Side-chain changes in a minibinder for an Aneurinibacillus migulanus response regulator

The starting design was a 90-residue minibinder that sat with its third strand along a loop of the target, a response regulator transcription factor from Aneurinibacillus migulanus (possibly a single domain of it). All structures and binding effects described here were predicted by computation, and none was measured in the laboratory.

Target sequence: MSMYFNFSQYTVKYRSKILSLYPKEFILLHFLYLHQGQSFSREQLLDHVWKMESPSARTVDDYIYRLRKKFEK

Starting design: QISPSSDYENDYHFYIVMFDDGENYLVLYRSSGGLVSLLEISKEKFEELAKKHGLENKEYLFFSDEELIDYEEEEKIDAFFEDLKEAVNQ

Backbone model:
Amino acid sequence: MSMYFNFSQYTVKYRSKILSLYPKEFILLHFLYLHQGQSFSREQLLDHVWKMESPSARTVDDYIYRLRKKFEK
Amino acid sequence: QISPSSDYENDYHFYIVMFDDGENYLVLYRSSGGLVSLLEISKEKFEELAKKHGLENKEYLFFSDEELIDYEEEEKIDAFFEDLKEAVNQ
Repeated sequence: MSMYFNFSQYTVKYRSKILSLYPKEFILLHFLYLHQGQSFSREQLLDHVWKMESPSARTVDDYIYRLRKKFEK
Repeated sequence: QISPSSDYENDYHFYIVMFDDGENYLVLYRSSGGLVSLLEISKEKFEELAKKHGLENKEYLFFSDEELIDYEEEEKIDAFFEDLKEAVNQ
């Protein structure tokens, strides 16, 4: 296991990199990591991560983009 | 600065090695059908499968979700990532 999630501070340690994430970024990344190699539609990700908040599917795309940018740093 | 959140026909749907730790790639992939996957895979296996699908020289797998990819490349990229997912689940 290469990724460690700190639920108290919403931080992720991956190798030498430590990332501070917004709560939904953290939950999304944690969900995807627990299910490595599995594919999820945007609707499925909304149901699991945003639950009853019901944002548009575009919100998922925005958060995927944010995660990518944080790892590129 | 523009987020790639648009639903227009020219949306960039393919991506991407998120992190290279020297031995593994952490890959976040969005298929042409909008399916999202995260996986960690060895560089060796990633490159082997990229070569199988004729993608070994494609820098866009590593850098940017903003490049335009023609429809034939989309099918090869999707097939490549299906192989990556199978390799991770073995």

Binder Val36 and Leu38 made backbone hydrogen bonds with target Phe40 and Gly37, respectively, while their side chains between them covered the target's helical residues Leu32, Tyr33, Leu45 and Ile64. Binder Met18, Phe19 and Leu26 gathered around target Phe71, and binder Asp21, Arg30 and Asp65 formed salt bridges with target Arg15, Asp61 and Arg68. Each trial was built on and compared with the template, the best design up to that point, which was initially this one.

1. L35E placed a carboxylate on the third strand, where the leucine had rested against target Ser39 and Ser41. Predicted binding was essentially unchanged, and the template was retained. The glutamate lay against target Ser39 and Phe40, suggesting that this position beside a largely polar loop did not need a hydrophobic side chain.

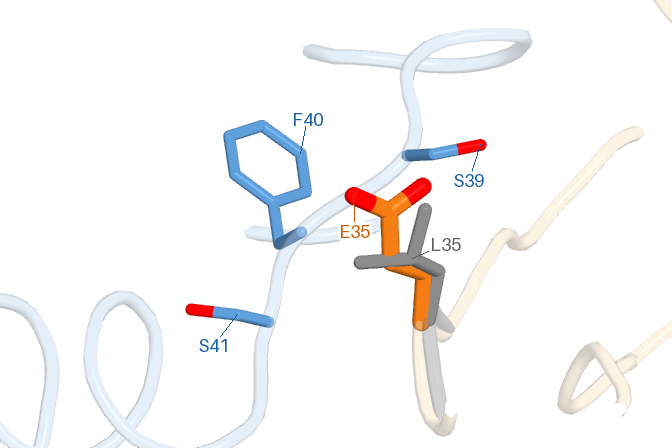
The L35E site with target Ser39, Phe40 and Ser41, showing the old side chain in gray, the new one in orange and target residues in blue. Throughout, dashed lines are the polar contacts of just the one model drawn; the text counts only contacts that most of the models share.

2. L35A/S37K/E40D altered the same strand. Leu35 had touched target Ser39 and Ser41, Ser37 had hydrogen-bonded to target Ser39 and the Gln38 backbone, and Glu40 to target Ser2, Tyr14 and Gln36. The design ranked far worse and was discarded. It could not be placed on the target with confidence, so no new contacts could be read. Disruption of the strand's polar network was a plausible cause, but no single change could be blamed.

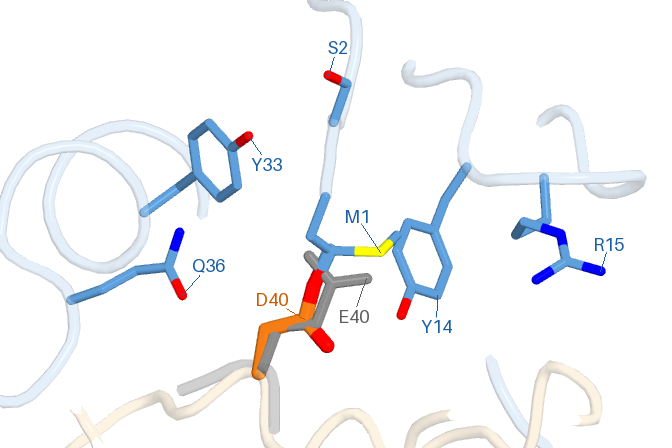
The E40D change, with target residues including Ser2, Tyr14, Tyr33 and Gln36.

3. F19Y/D21E/V36I modestly enlarged each side chain. Phe19 had contacted target Tyr14, Arg15, Lys17 and Phe71, Asp21 had paired with target Arg15, and Val36 had sat against target Leu32, Leu45 and Ile64. The modelled interface improved, and this design became the template. Tyr19 and Ile36 kept their predecessors' partners, while Glu21 traded the salt bridge for hydrogen bonds to target Ser16. Binder Ser64 gained bonds to target Arg68 and Glu72 as binder Asp65 lost its salt bridge. Isoleucine may have filled the hydrophobic patch more fully, but the contributions could not be separated.

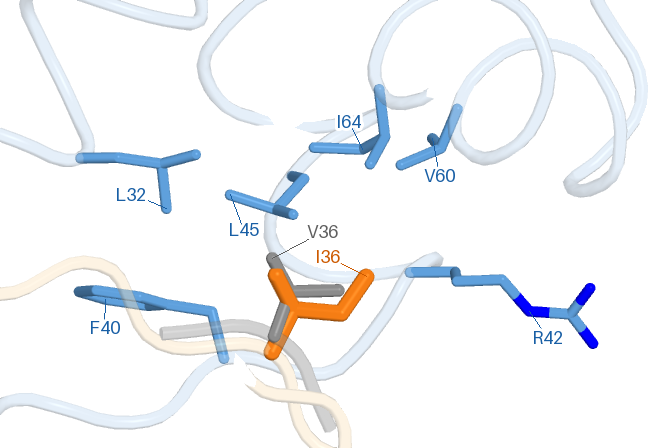
The V36I change among target Leu32, Phe40, Leu45, Val60 and Ile64.

4. In F14V/L26F/E66D, the loop residues Phe14 and Glu66 had only grazed target Arg68, whereas Leu26 had nestled against target Met3, Tyr14 and Phe71. The variant came out behind in the prediction and was dropped. Phe26 met target Ser2, Met3 and Tyr33, leaving Tyr14 and Phe71, while Val14 and Asp66 made little or no contact. Binder Tyr19 also lost target Tyr14 and Lys17. The larger ring may have fitted poorly, although the accompanying changes left this uncertain.

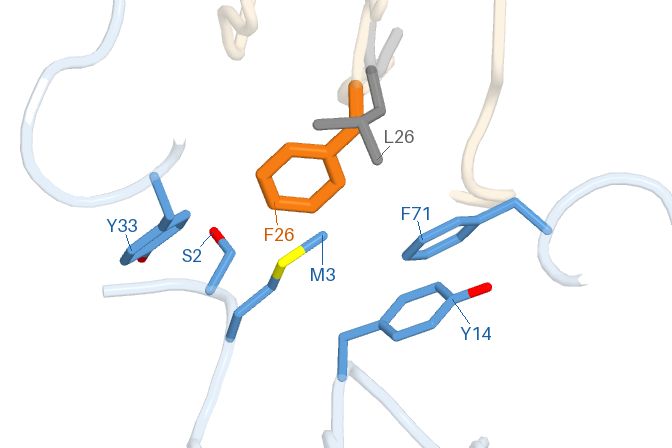
The L26F change beside target Ser2, Met3, Tyr14, Tyr33 and Phe71.

5. L26A cut the same leucine, which touched target Met3, Tyr14 and Phe71, back to a methyl group. Predicted binding was greatly reduced, and the template stood. Alanine retained only target Tyr14, to which it added a backbone hydrogen bond, and binder Tyr19 lost target Lys17 and Phe71. The leucine therefore appeared to fill a hydrophobic space and to support the packing around it.

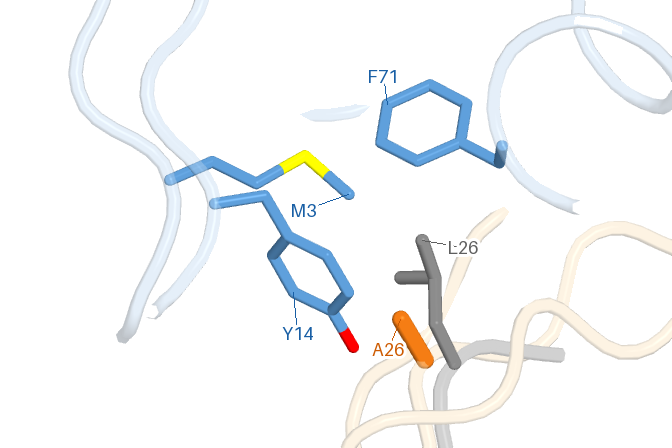
The L26A change with target Met3, Tyr14 and Phe71.

6. S64E replaced a loop serine that had hydrogen-bonded to target Glu72 and, through its backbone, to target Arg68. The change was predicted to be harmless but brought no gain, so it was not kept. Glutamate merely brushed target Arg68, which implied that the serine's bonds had contributed little.

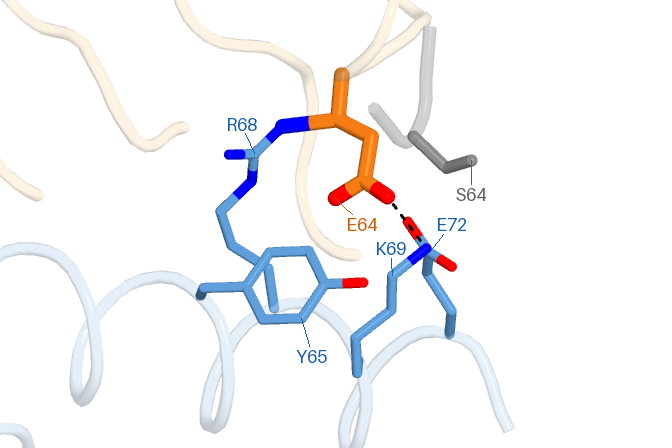
The S64E change near target Tyr65, Arg68, Lys69 and Glu72.

7. E21F put an aromatic ring in place of the loop glutamate that had lain against target Arg15 and hydrogen-bonded to target Ser16. It was predicted to be helpful and was carried forward as the new template. Phe21 packed against target Met3, Tyr14 and Phe71, probably burying nonpolar surface that a carboxylate was ill suited to cover. The surroundings rearranged as well: binder Met18 left target Arg68 and Phe71, binder Tyr19 moved from target Tyr14 to Arg68, and binder Glu9 gained a salt bridge with target Arg58.

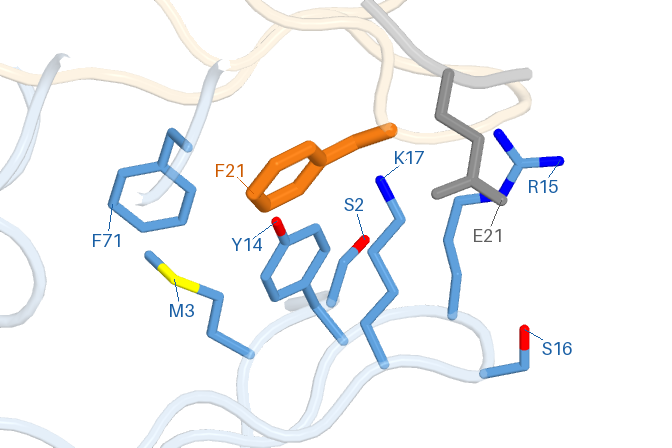
The E21F change with target residues including Met3, Tyr14, Arg15, Ser16 and Phe71.

8. Y15I exchanged a first-strand tyrosine, which had leaned on target Arg68, for a branched aliphatic residue. The design ranked worse and was set aside. Isoleucine made no lasting contact, and although binder Val17 now met the arginine, binder Asp20 lost its salt bridge with target Arg15. A long, flat ring probably suited the arginine's extended side chain better.

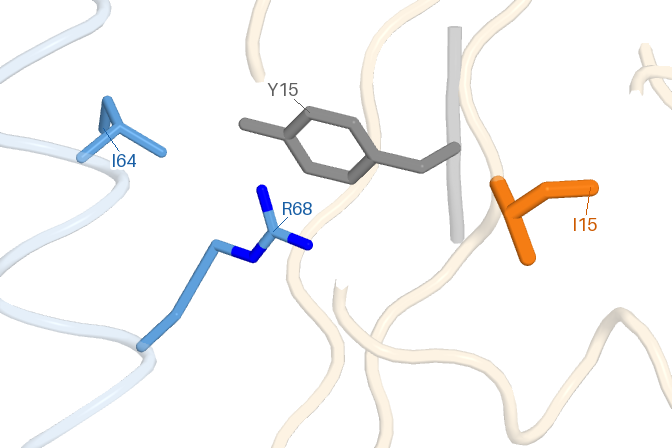
The Y15I change beside target Ile64 and Arg68.

9. E40D shortened the third-strand glutamate by one methylene. In the template it had hydrogen-bonded to target Ser2, at both side chain and backbone, and to target Tyr33 and Gln36. The modelled interface deteriorated, so glutamate stayed. Aspartate kept target Tyr33 and Gln36 but exchanged Ser2 for Tyr14, and binder Phe21 slipped off target Met3. Since the charge was conserved, reach seemed to matter here.

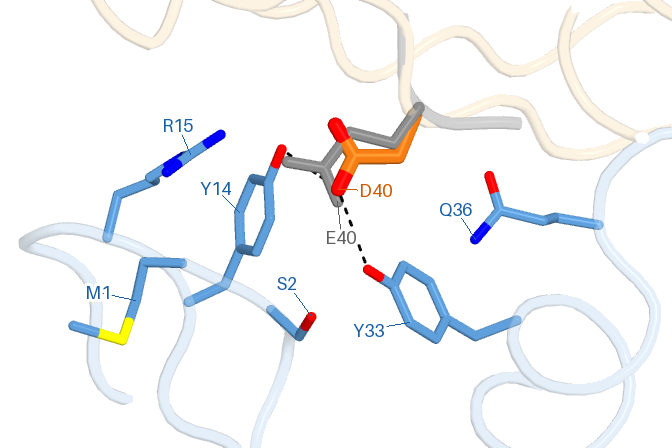
The E40D change with target Met1, Ser2, Tyr14, Arg15, Tyr33 and Gln36.

10. S64K gave a positive charge to the loop serine, which in this template only skimmed target Arg68 and Glu72. Predicted binding remained about the same, and the change was not adopted. Lysine found no stable partner, consistent with a peripheral position that tolerated either charge. The bridge from binder Glu9 to target Arg58 disappeared without evident cost.

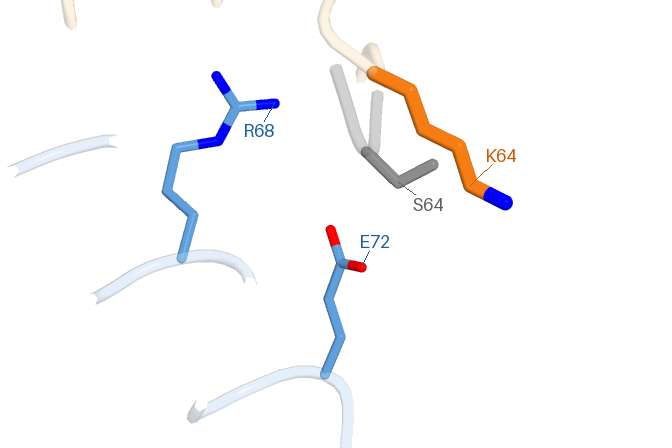
The S64K change near target Arg68 and Glu72.

11. R30E/L39H/E40D combined a charge reversal with changes on the third strand. Arg30 had paired with target Asp61 while lying near the like charge of target Arg42, Leu39 had covered target Gly37, and Glu40 had bonded to target Ser2, Tyr33 and Gln36. The variant came out far behind in the prediction and was rejected. Glu30 paired with target Arg42 in place of Asp61, His39 made only glancing contact, and Asp40 kept the Ser2 side-chain bond but not the one to its backbone. E40D had been unfavorable alone, and any further cost could not be divided between the other changes.

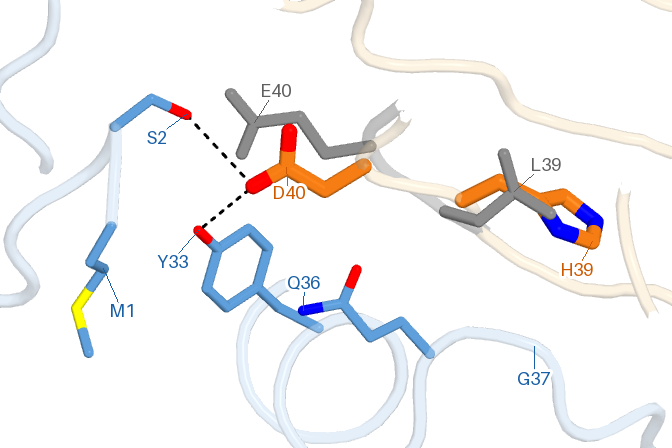
The E40D and L39H changes with target Met1, Ser2, Tyr33, Gln36 and Gly37.

12. N24Y enlarged a second-strand asparagine that had scarcely reached target Ser2. The change was predicted to be harmful, leaving the template in place. Tyrosine lay against target Arg15, but binder Asp20 lost its salt bridge to that arginine and binder Tyr15 lost target Arg68. The new ring may have displaced interactions more useful than the one it supplied.

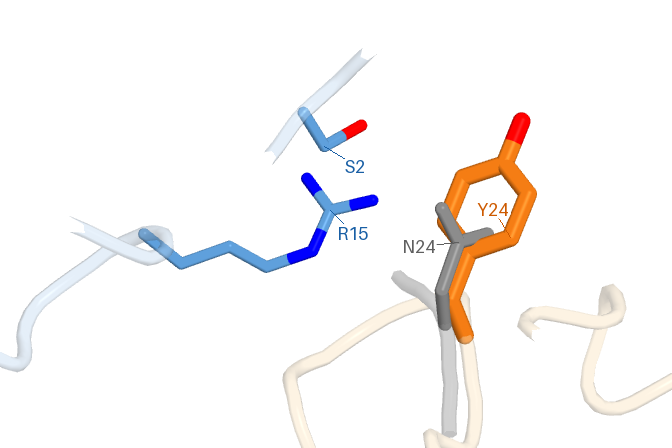
The N24Y change with target Ser2 and Arg15.

13. G34H/K85I/N89D involved the third strand and the binder's C-terminal end. Gly34 had lightly touched target Phe40, Ser41 and Arg42, and Asn89 target Gln36, while Lys85 had lain on target Gly37 and hydrogen-bonded to Ser39. Predicted binding fell sharply, and the design was discarded. His34 remained marginal, Asp89 had no stable contact, and Ile85 kept target Gly37 but could not bond to Ser39. That lost bond, or strain from replacing a glycine, might have contributed, but the contacts did not clearly explain so large a decline.

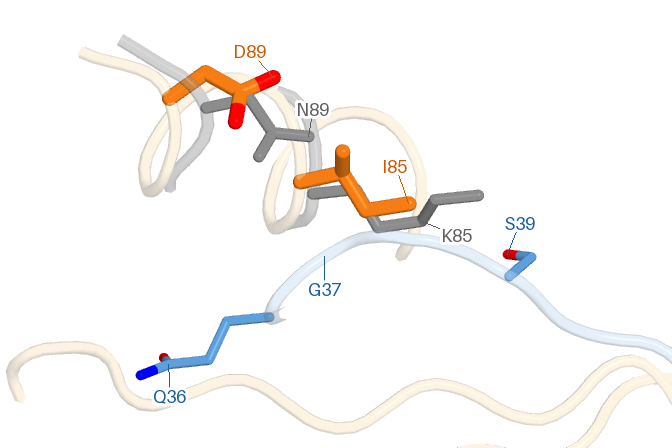
The K85I and N89D changes beside target Gln36, Gly37 and Ser39.

14. I2L/P4F/E9Y modified the N-terminal loop, where Ile2 and Pro4 had no persistent contacts and Glu9 had bridged to target Arg58. The design ranked level with the template and did not replace it. None of the new residues engaged the target, but binder Asp7 took over the salt bridge, suggesting that this segment could supply an acidic partner from more than one position.

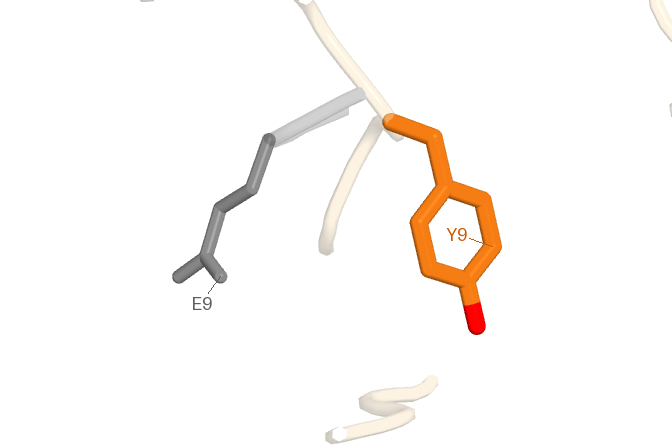
The E9Y change, with the old binder laid onto the new pose and no target residue close enough to be drawn.

15. H13V replaced a loop histidine that had made no consistent contact with the target. The modelled interface neither improved nor deteriorated appreciably, and histidine was kept. Valine was equally uninvolved, as expected for a position away from the binding surface.

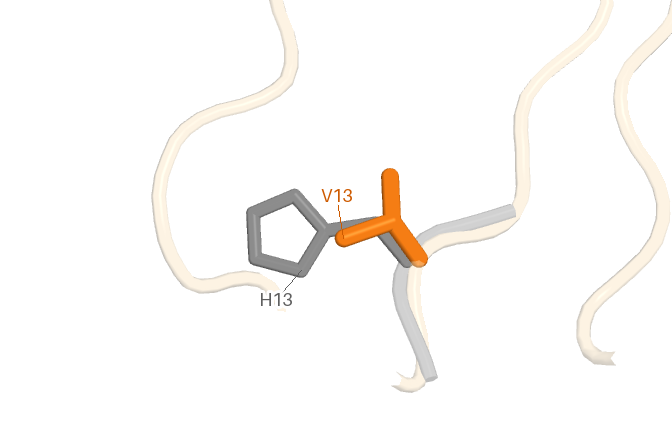
The H13V change, with no target residue near enough to be drawn.

16. Y19F removed the hydroxyl from a tyrosine that had hydrogen-bonded to the backbone of target Arg68 and lain against Arg68, Phe71 and Glu72. The design ranked worse, and tyrosine was retained. Phenylalanine kept target Arg68 and Phe71 but lost the hydrogen bond and Glu72, while binder Leu26 came away from target Phe71. The hydroxyl probably anchored the ring in this template, although that did not establish its role in trial 3, where the bond was absent.

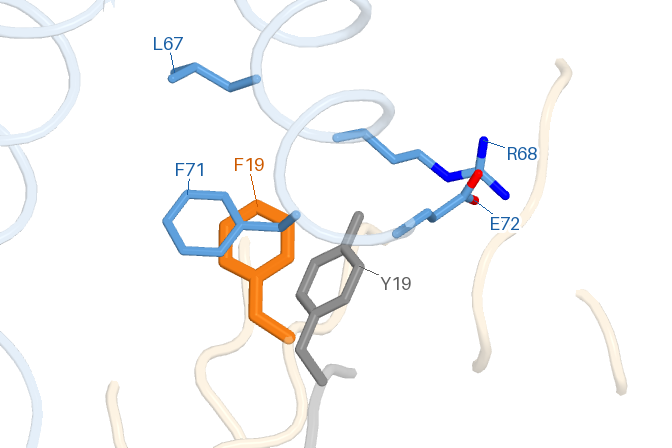
The Y19F change with target Leu67, Arg68, Phe71 and Glu72.

The best design overall came from trial 7. It differed from the start by F19Y/D21F/V36I, ranked better than it, and had a confidently predicted interface.

Final design: QISPSSDYENDYHFYIVMYDFGENYLVLYRSSGGLISLLEISKEKFEELAKKHGLENKEYLFFSDEELIDYEEEEKIDAFFEDLKEAVNQ

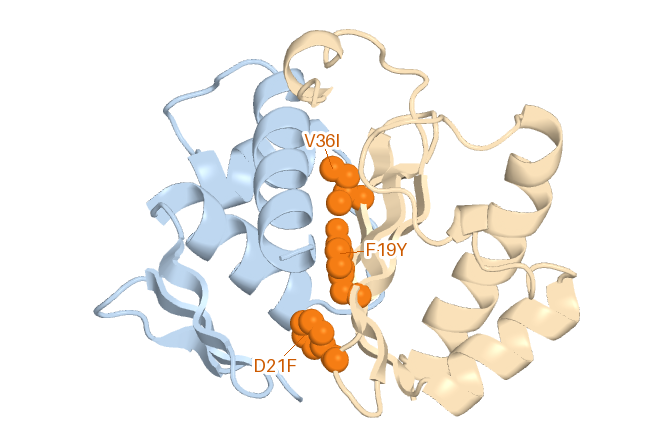
The final complex, with the target in pale blue, the binder in pale orange and the side chains that differ from the start as orange spheres.

The predictions favored hydrophobic cover for the target surface around Met3, Tyr14 and Phe71, supplied by phenylalanine at binder position 21 and leucine at 26. Along target Arg68 they favored tyrosines at binder positions 15 and 19, the latter offering a hydroxyl to the target backbone. The third strand paired with target Gly37 and Phe40, with binder Ile36 and Leu38 on the adjacent hydrophobic patch, and binder position 40 fared better with the reach of glutamate toward target Ser2. Binder Arg30, Ser37, Leu39 and Lys85 were prudent to keep, although they were altered only within unfavorable combinations.

The changes to avoid, on the same computed evidence, were shrinking binder Leu26, replacing Tyr15 with isoleucine, removing the Tyr19 hydroxyl, shortening Glu40 and placing a bulky ring at position 24. Binder positions 2, 4, 9, 13, 35 and 64 tolerated the substitutions tried in trials 1, 6, 10, 14 and 15, but offered no predicted gain.